# Nanobody substitutions against the 5' nucleotidase NT5C

The target was deoxypyrimidine-specific 5' nucleotidase type C protein (NT5C) from Oxalobacteraceae.

Target sequence (possibly a single domain): MKPLIFLDFDDVIAIHPDYTSGVVLAALRSGKPHLATELWANVFHQELRANLERLHDEFEPSYVISSTWSTYLSRDEIQEVLIRGGLGFVAASLHSNWRSATEVGSYRVTDIAAWLRTNGATRPFTYVILDDLSSGRTLVDSVLEPYTVFCDEWVGFTEVQLERAVAILRAQRTT

Starting nanobody, numbered sequentially along the chain: DVQLVESGGGLVQPGGSLRLSCAASESIRGIRDLAWYRQGPGEQRELVAVIGIRGLAAYADSVKGRFTISRDNAKNMVYLLMSNLRPEDTAVYYCNRFIRGPWGQGTQVTVSS

Structure prediction before any mutation:
């Protein structure tokens, strides 16, 4: 069975101070998103994308978007953003239930737990959550914390965080 | 949370200019996206312009080249400089954090001869 990655965007792969979710939405609504070449080159940080790709190459996971971006972008828009931003491998591997975050202001722990309850009934059950301490605060001291990699604000999914994600996924494979 | 209050709207002739202001109750230094929206009569609210922390801006096609968004982090202000105004720019204009509510009262801009 393919492992799951619950993927946050802000402060995980999207750390640019100016190329942000608001600029993404403006480009999508412009009717000419292809012209926003500097946005797509910069919205997802190159080194963080490379680390996520290394995780992808080892585990061949399915992705569930666990980001506020999914509360105002459709599945097709999320796939477009991922492809344009150099994360086509994520777009190609989205789970059929592609998002956990559907409402602005909901708690991350609640959204992910509900997703797992509805969709996860298999044994063995393998997943990792990639989030930061702001949006992921409710994961701290929760039953989901052992499966969570917390990225630092403005820093994101570094090699240290990649190693933690690898360890979390490998530990689940042996059971 | 930060409160944002719009001002500077008014009646202006086509081709004219107007500067809208948005005063924040607290520091905006850490706010990644600040934006102007507008809502015309019988229309849905639409994004007009957005600006990041270091001043990179993006615009709706309908206003690109005519409107300029700016932010003054020291004064906790966001501005929208509108030039070459057209009747279709008539709307209530709102300033907000991107993806946050609630909406303020807005400021009315009316472009008519």

All structures and binding outcomes here were computed, and none rests on an experiment.

## CDR2 near the target's Asp18

Trial 1 changed the binder's glycine 55 to alanine, at a CDR2 position that only grazed the target's Asp18. Predicted affinity fell, and the starting design remained the parent sequence. The variant could not be placed reliably on the target. Glycine allows backbone angles that alanine resists, and this loop may have needed them.

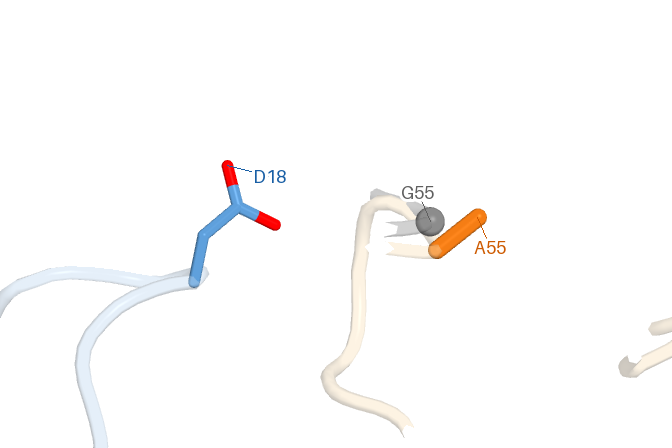
Glycine 55 to alanine beside the target's Asp18, with the old side chain in gray, the new one in orange and target residues in blue. Only one of the repeated predictions is pictured each time, with dashes for its possible hydrogen bonds; the text follows the consensus of the predictions, so the two can differ.

Trial 2 combined three CDR2 substitutions: glycine 55 to leucine, leucine 56 to alanine and alanine 58 to valine. Leu56 had rested against the target's Asp18 and Tyr19, and Ala58 against its Val23. Predicted affinity fell steeply, with no dependable binding mode. Losing Gly55 may have hurt again, but the effects could not be separated.

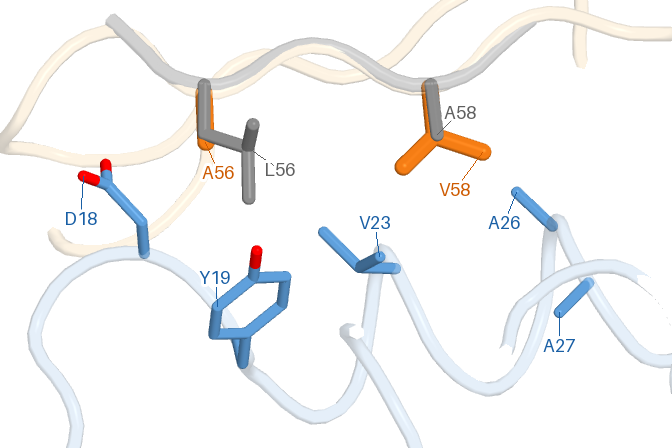
Alanine 58 to valine and leucine 56 to alanine, overlaid on the parent's pose near the target's Asp18, Tyr19 and Val23.

## CDR3, CDR2 and the face around the target's Gly22

In trial 3, the substitution was phenylalanine 98 to leucine in CDR3. The ring had lain against the target's Ser21, Gly22 and Leu25, all helical, and its Tyr72. Predicted affinity held about level, so the parent sequence stayed. Leucine reached the same residues, suggesting that an aromatic ring was unnecessary. Elsewhere, the binder's Arg32 gained a salt bridge to target Asp10 and its Asp33 a hydrogen bond to target Ser21, while CDR2 lost backbone hydrogen bonds to Asp18.

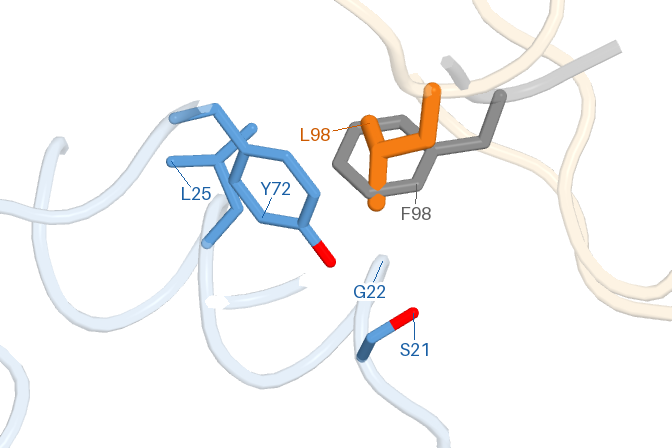
Phenylalanine 98 to leucine among the target's Ser21, Gly22, Leu25 and Tyr72.

Trial 4 changed arginine 32 to phenylalanine, valine 50 to alanine and phenylalanine 98 to tryptophan. Arg32, in CDR1, had formed a salt bridge with the target's Asp11 and leaned on its Trp154. Val50, in CDR2, had covered target Gly22 and Val23, near the patch under Phe98. A large fall in predicted affinity followed, and the complex was left uncertain. The lost charge or the altered fit over the helix could each have been responsible.

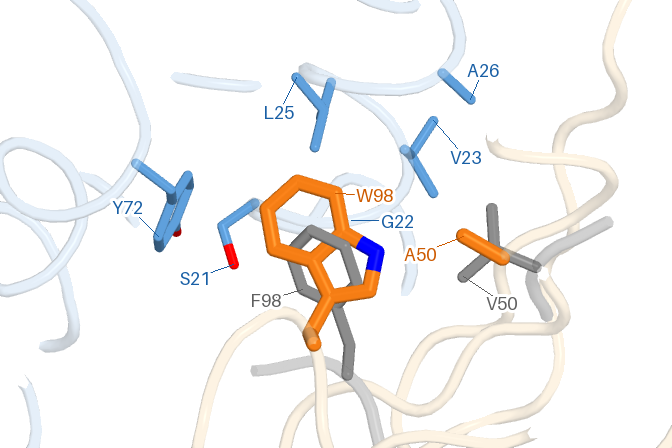
Phenylalanine 98 to tryptophan and valine 50 to alanine, with the target's Gly22, Val23, Leu25 and Tyr72.

Trial 5 took arginine 32 to isoleucine, valine 50 to tryptophan and arginine 54 to methionine. Arg32 and Val50 had the contacts just described, while Arg54 in CDR2 had touched the target's Pro17 and held its Asp18 through a salt bridge and a backbone hydrogen bond. Predicted affinity fell sharply, and no trustworthy pose emerged. Removing positive charges beside aspartates and crowding the helix with tryptophan were both plausible causes.

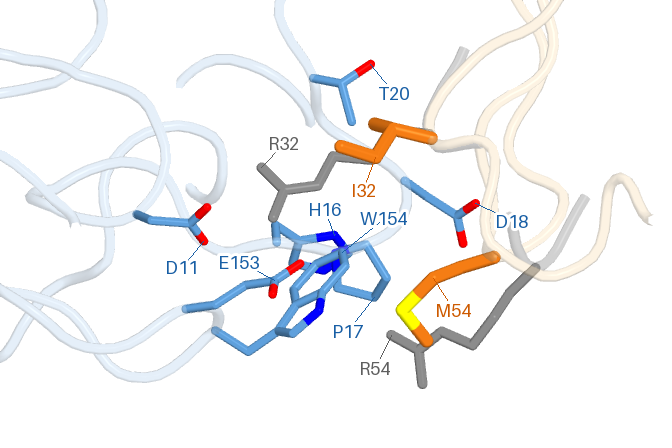
Arginine 32 to isoleucine and arginine 54 to methionine, overlaid on the parent's pose by the target's Asp11, Asp18 and Trp154.

Trial 6 changed phenylalanine 98 to methionine, again replacing the ring that met the target's Ser21, Gly22, Leu25 and Tyr72. Predicted affinity rose, and this variant became the parent sequence. Met98 touched Gly22 and Tyr72, and the binder's Asp33 gained a hydrogen bond to Ser21. That bond had also appeared with leucine, so it could hardly explain the rise alone. Methionine's flexible, unbranched chain may simply have fitted better.

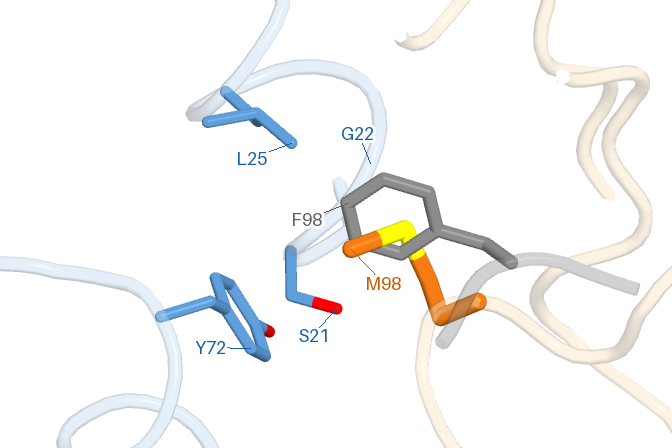
Phenylalanine 98 to methionine, with the target's Ser21, Gly22, Leu25 and Tyr72.

Trial 7 made three CDR2 substitutions: valine 50 to isoleucine, leucine 56 to proline and alanine 58 to aspartate. Val50 and Ala58 had sat on the target's helix at Val23, and Leu56 now had a backbone hydrogen bond to target Asp18. The result was a steep fall in predicted affinity, without a credible pose. Proline restricts the backbone and lacks an amide hydrogen, and aspartate suits a nonpolar neighbor poorly, so either might have contributed.

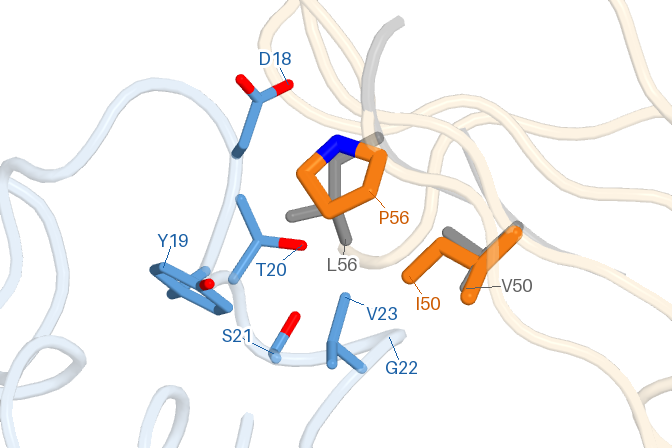
Leucine 56 to proline and valine 50 to isoleucine, overlaid on the parent's pose near the target's Asp18, Gly22 and Val23.

## Around the target's Asp10 and Asp11

Trial 8 changed arginine 32 to histidine, arginine 54 to threonine and isoleucine 99 to proline. In this parent, Arg32 paired with the target's Asp11, hydrogen-bonded to its Ala14 backbone and touched its Thr20 and Trp154. Arg54 lay along target Pro17 and Asp18, and Ile99 in CDR3 met target Tyr72. Predicted affinity fell a long way, and the binder's position became uncertain. The short, mostly neutral histidine was one suspect among the three.

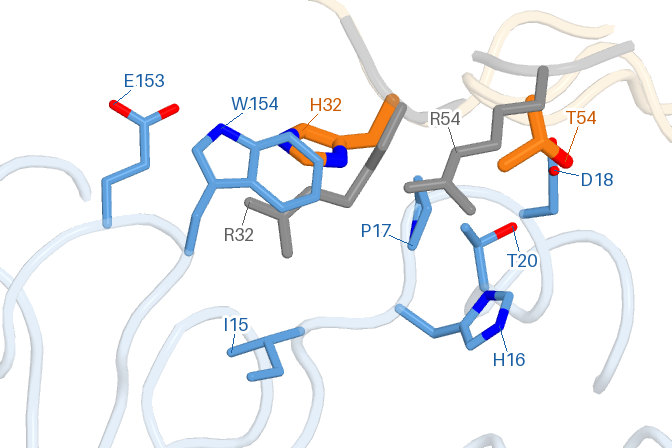
Arginine 32 to histidine and arginine 54 to threonine, overlaid on the parent's pose by the target's Pro17, Asp18 and Trp154.

Trial 9 changed only arginine 32 to lysine, keeping a positive charge at the position facing the target's Asp11. Predicted affinity fell heavily, with no reliable complex. Charge alone therefore seemed insufficient. Arginine's flat guanidinium group can donate hydrogen bonds in several directions and lie against an aromatic ring, which probably suited this site better than lysine's amine.

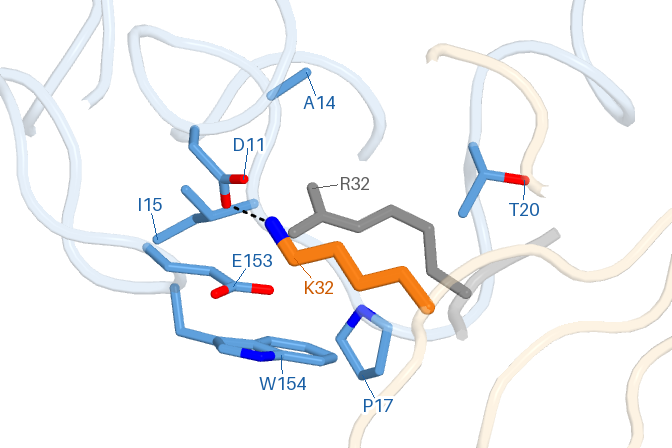
Arginine 32 to lysine among the target's Asp11, Ala14, Thr20 and Trp154.

Trial 10 replaced the binder residue resting on the target's Tyr72, changing isoleucine 99 to arginine. Predicted affinity fell. Arg99 formed a salt bridge with target Asp10 but left Tyr72. Charged groups must shed water to pair, and the new bridge may not have repaid that cost and the lost hydrophobic contact.

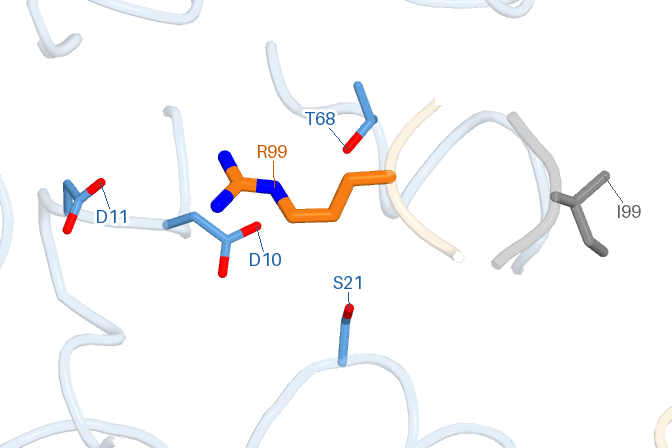
Isoleucine 99 to arginine near the target's Asp10 and Asp11, with the old binder overlaid on the new pose.

## CDR2 and the target's Pro17 to Thr20 loop

Trial 11 changed glycine 52 to glutamine, where the binder had only brushed the target's Pro17 and Asp18. Predicted affinity fell sharply, and no convincing pose was found. There was probably too little room for a long side chain.

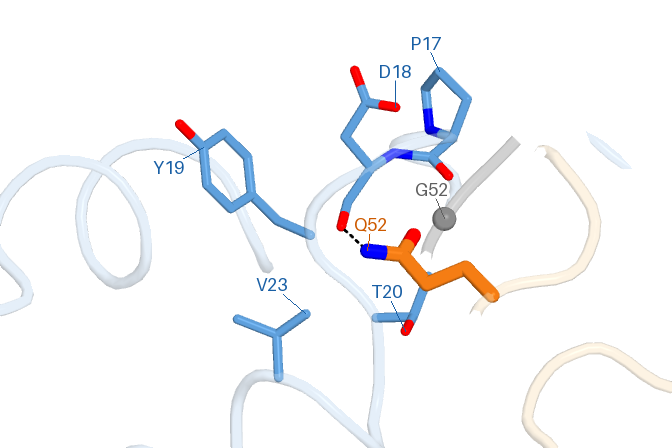
Glycine 52 to glutamine beside the target's Pro17, Asp18 and Thr20.

In trial 12, the substitution was arginine 54 to tyrosine. The arginine had touched the target's Pro17 and Asp18, with a backbone hydrogen bond to the latter. Predicted affinity rose, making this the new parent sequence. Tyr54 kept those contacts, and the binder's Leu56 lost its backbone bond to Asp18. The contacts did not explain the rise, although aromatic rings often sit well against proline.

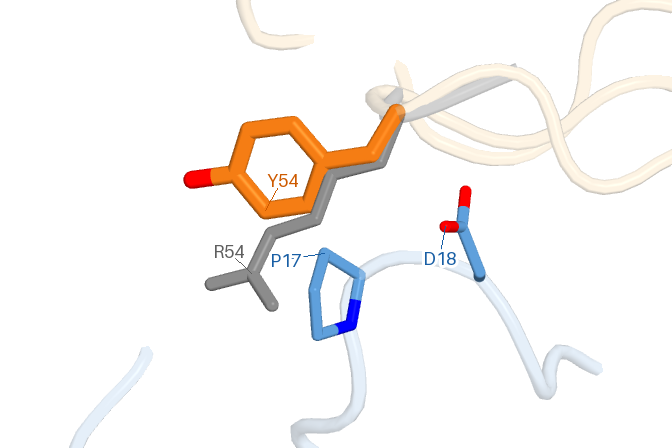
Arginine 54 to tyrosine against the target's Pro17 and Asp18.

Trial 13 changed leucine 56 to asparagine, replacing the side chain that lay on the target's Asp18 and Tyr19. Predicted affinity fell far below the parent's, and the binding mode was unresolved. With Gly52 and Tyr54 alongside, asparagine may have been unable to make up for leucine's nonpolar contact.

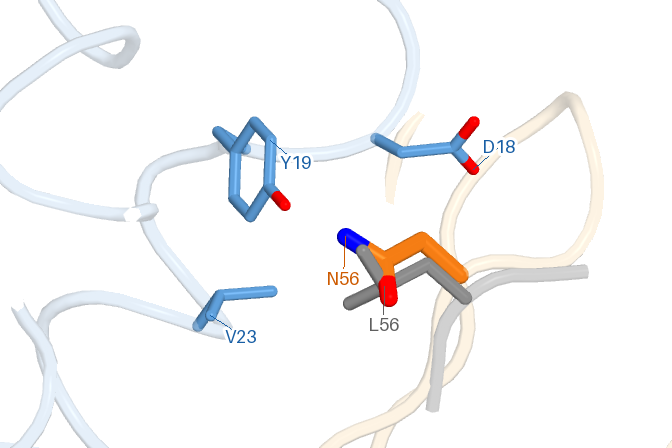
Leucine 56 to asparagine near the target's Asp18, Tyr19 and Val23.

Trial 14 combined glycine 52 to alanine, tyrosine 54 to arginine and leucine 56 to asparagine. All three old residues had contacted the target's Asp18, with Gly52 and Tyr54 also meeting Pro17, and Leu56 meeting Tyr19. Predicted affinity rose, and all three substitutions passed into the parent sequence.

Ala52 sat against target Asp18 and Thr20, and Arg54 made a backbone-to-backbone hydrogen bond with Pro17. Asn56 hydrogen-bonded to Asp18 through both its backbone and its side chain. Elsewhere, the binder's Arg32 reached Asp10 but lost its bond to Ala14. Asn56 had lowered predicted affinity on its own, so the loop positions appeared to depend on one another. Alanine may have seated the loop so that asparagine could bond, but no variant isolated it.

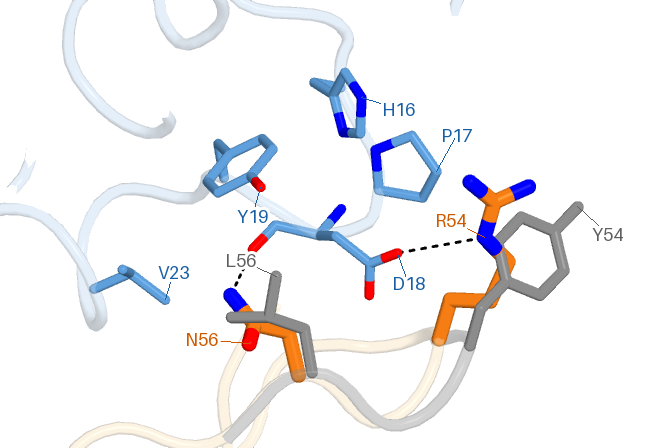
Leucine 56 to asparagine and tyrosine 54 to arginine, with the target's Pro17, Asp18 and Tyr19.

Trial 15 changed asparagine 56 to glutamate, at the position hydrogen-bonded to the target's Asp18. Predicted affinity fell steeply. The binder shifted, and Glu56 ended up against target Val23. In the framework, Leu47 left target Leu25 and Ala26 for Tyr72, while Tyr37 and Arg45 met target Val104. Repulsion between glutamate and Asp18 was a likely cause.

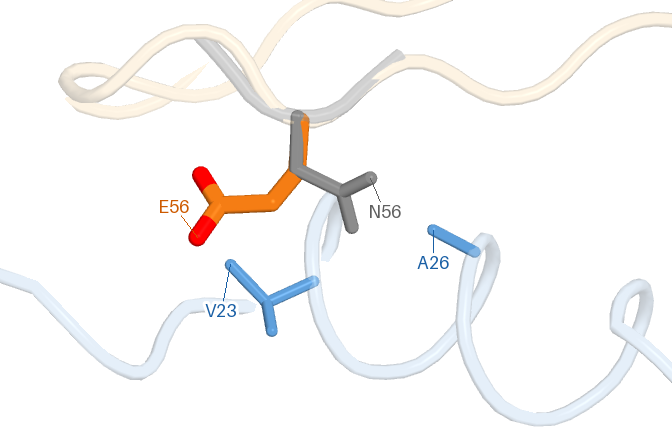
Asparagine 56 to glutamate near the target's Val23 and Ala26, with the old binder overlaid on the new pose.

Trial 16 took alanine 52 to lysine, replacing the methyl group that touched the target's Asp18 and Thr20. There was a large fall in predicted affinity, and the variant could not be positioned with confidence. As with glutamine, size probably mattered more than any attraction to Asp18.

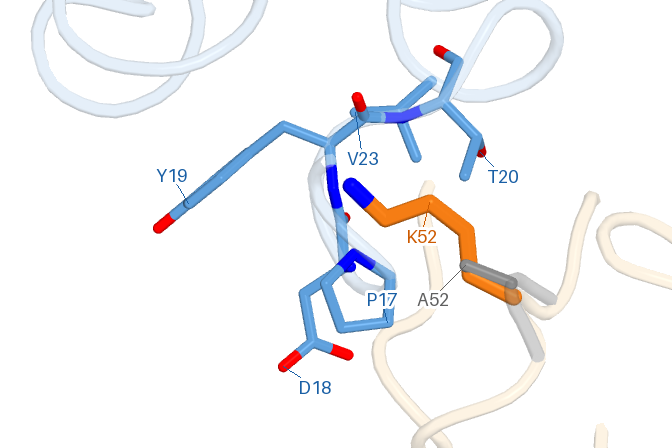
Alanine 52 to lysine, overlaid on the parent's pose by the target's Asp18 and Thr20.

Trial 17 changed valine 50 to isoleucine, isoleucine 53 to tyrosine and isoleucine 99 to asparagine. The old residues had touched, respectively, the target's Gly22, its Pro17 and Trp154, and its Tyr72. Predicted affinity fell greatly. Ile50 and Tyr53 kept their partners, and the backbone bond to Pro17 moved from binder position 54 to 53. Asn99 left Tyr72 and only skimmed target Val104. That loss echoed trial 10, though the other substitutions may have shared the blame.

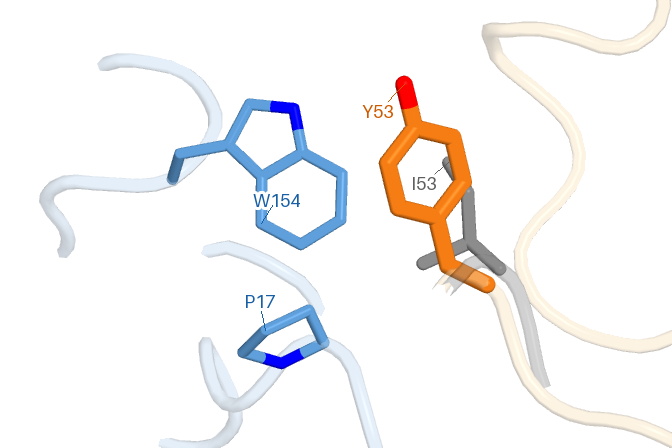
Isoleucine 53 to tyrosine beside the target's Pro17 and Trp154.

Trial 18 changed asparagine 56 to tyrosine, again replacing a hydrogen-bonding partner of the target's Asp18. Predicted affinity was essentially unchanged, and the parent sequence was kept. Tyr56 spread over target Asp18, Tyr19 and Val23 without those bonds, so broader contact apparently made up for them.

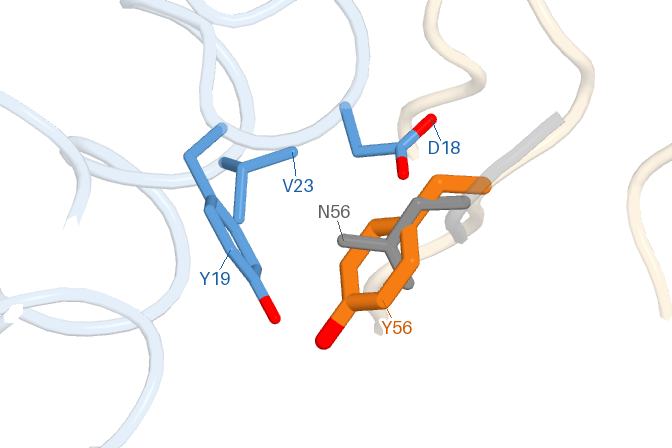
Asparagine 56 to tyrosine, with the target's Asp18, Tyr19 and Val23.

## The resulting interface

The best design came from trial 14 and had a confidently modelled interface, with predicted affinity far above that of the start. Its net substitutions were glycine 52 to alanine, leucine 56 to asparagine and phenylalanine 98 to methionine.

Final sequence: DVQLVESGGGLVQPGGSLRLSCAASESIRGIRDLAWYRQGPGEQRELVAVIAIRGNAAYADSVKGRFTISRDNAKNMVYLLMSNLRPEDTAVYYCNRMIRGPWGQGTQVTVSS

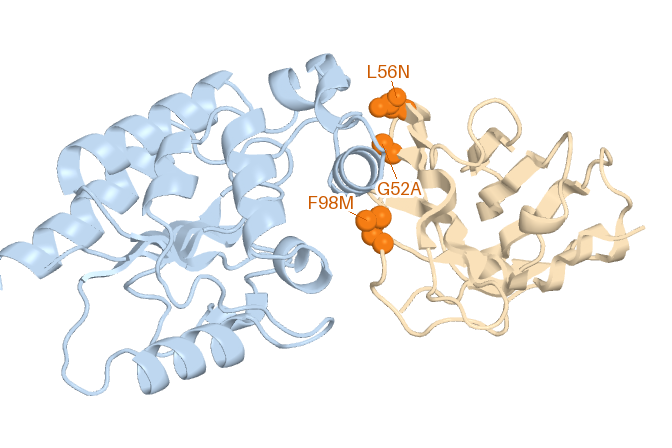
The whole final complex, with the target in pale blue, the binder in pale orange and side chains that differ from the start as orange spheres.

## What the predictions favored

Facing the target's Asp10, Asp11 and Trp154, the predictions favored arginine at binder position 32, where even lysine was a poor replacement. The neighboring Asp33, never varied, hydrogen-bonded to target Thr20, Ser21 and the Gly22 backbone.

Over the target's helix and Tyr72, they favored nonpolar side chains: methionine at binder position 98, ahead of phenylalanine or leucine, and isoleucine at 99. The binder's Leu47 and Val50 also covered the helix, but neither was tested alone.

Along the target's Pro17 to Thr20 loop, they favored a small residue at binder position 52 and glycine at 55, with Ile53 retained against Pro17 and Trp154. Position 54 accepted arginine or tyrosine. Position 56 suited an uncharged residue, with asparagine or tyrosine serving alongside Ala52 and Arg54, and leucine preferred to asparagine alongside Gly52 and Tyr54.

The predictions argued against long side chains at binder position 52, a negative charge at 56, and trading the hydrophobic contact at 99 for a salt bridge.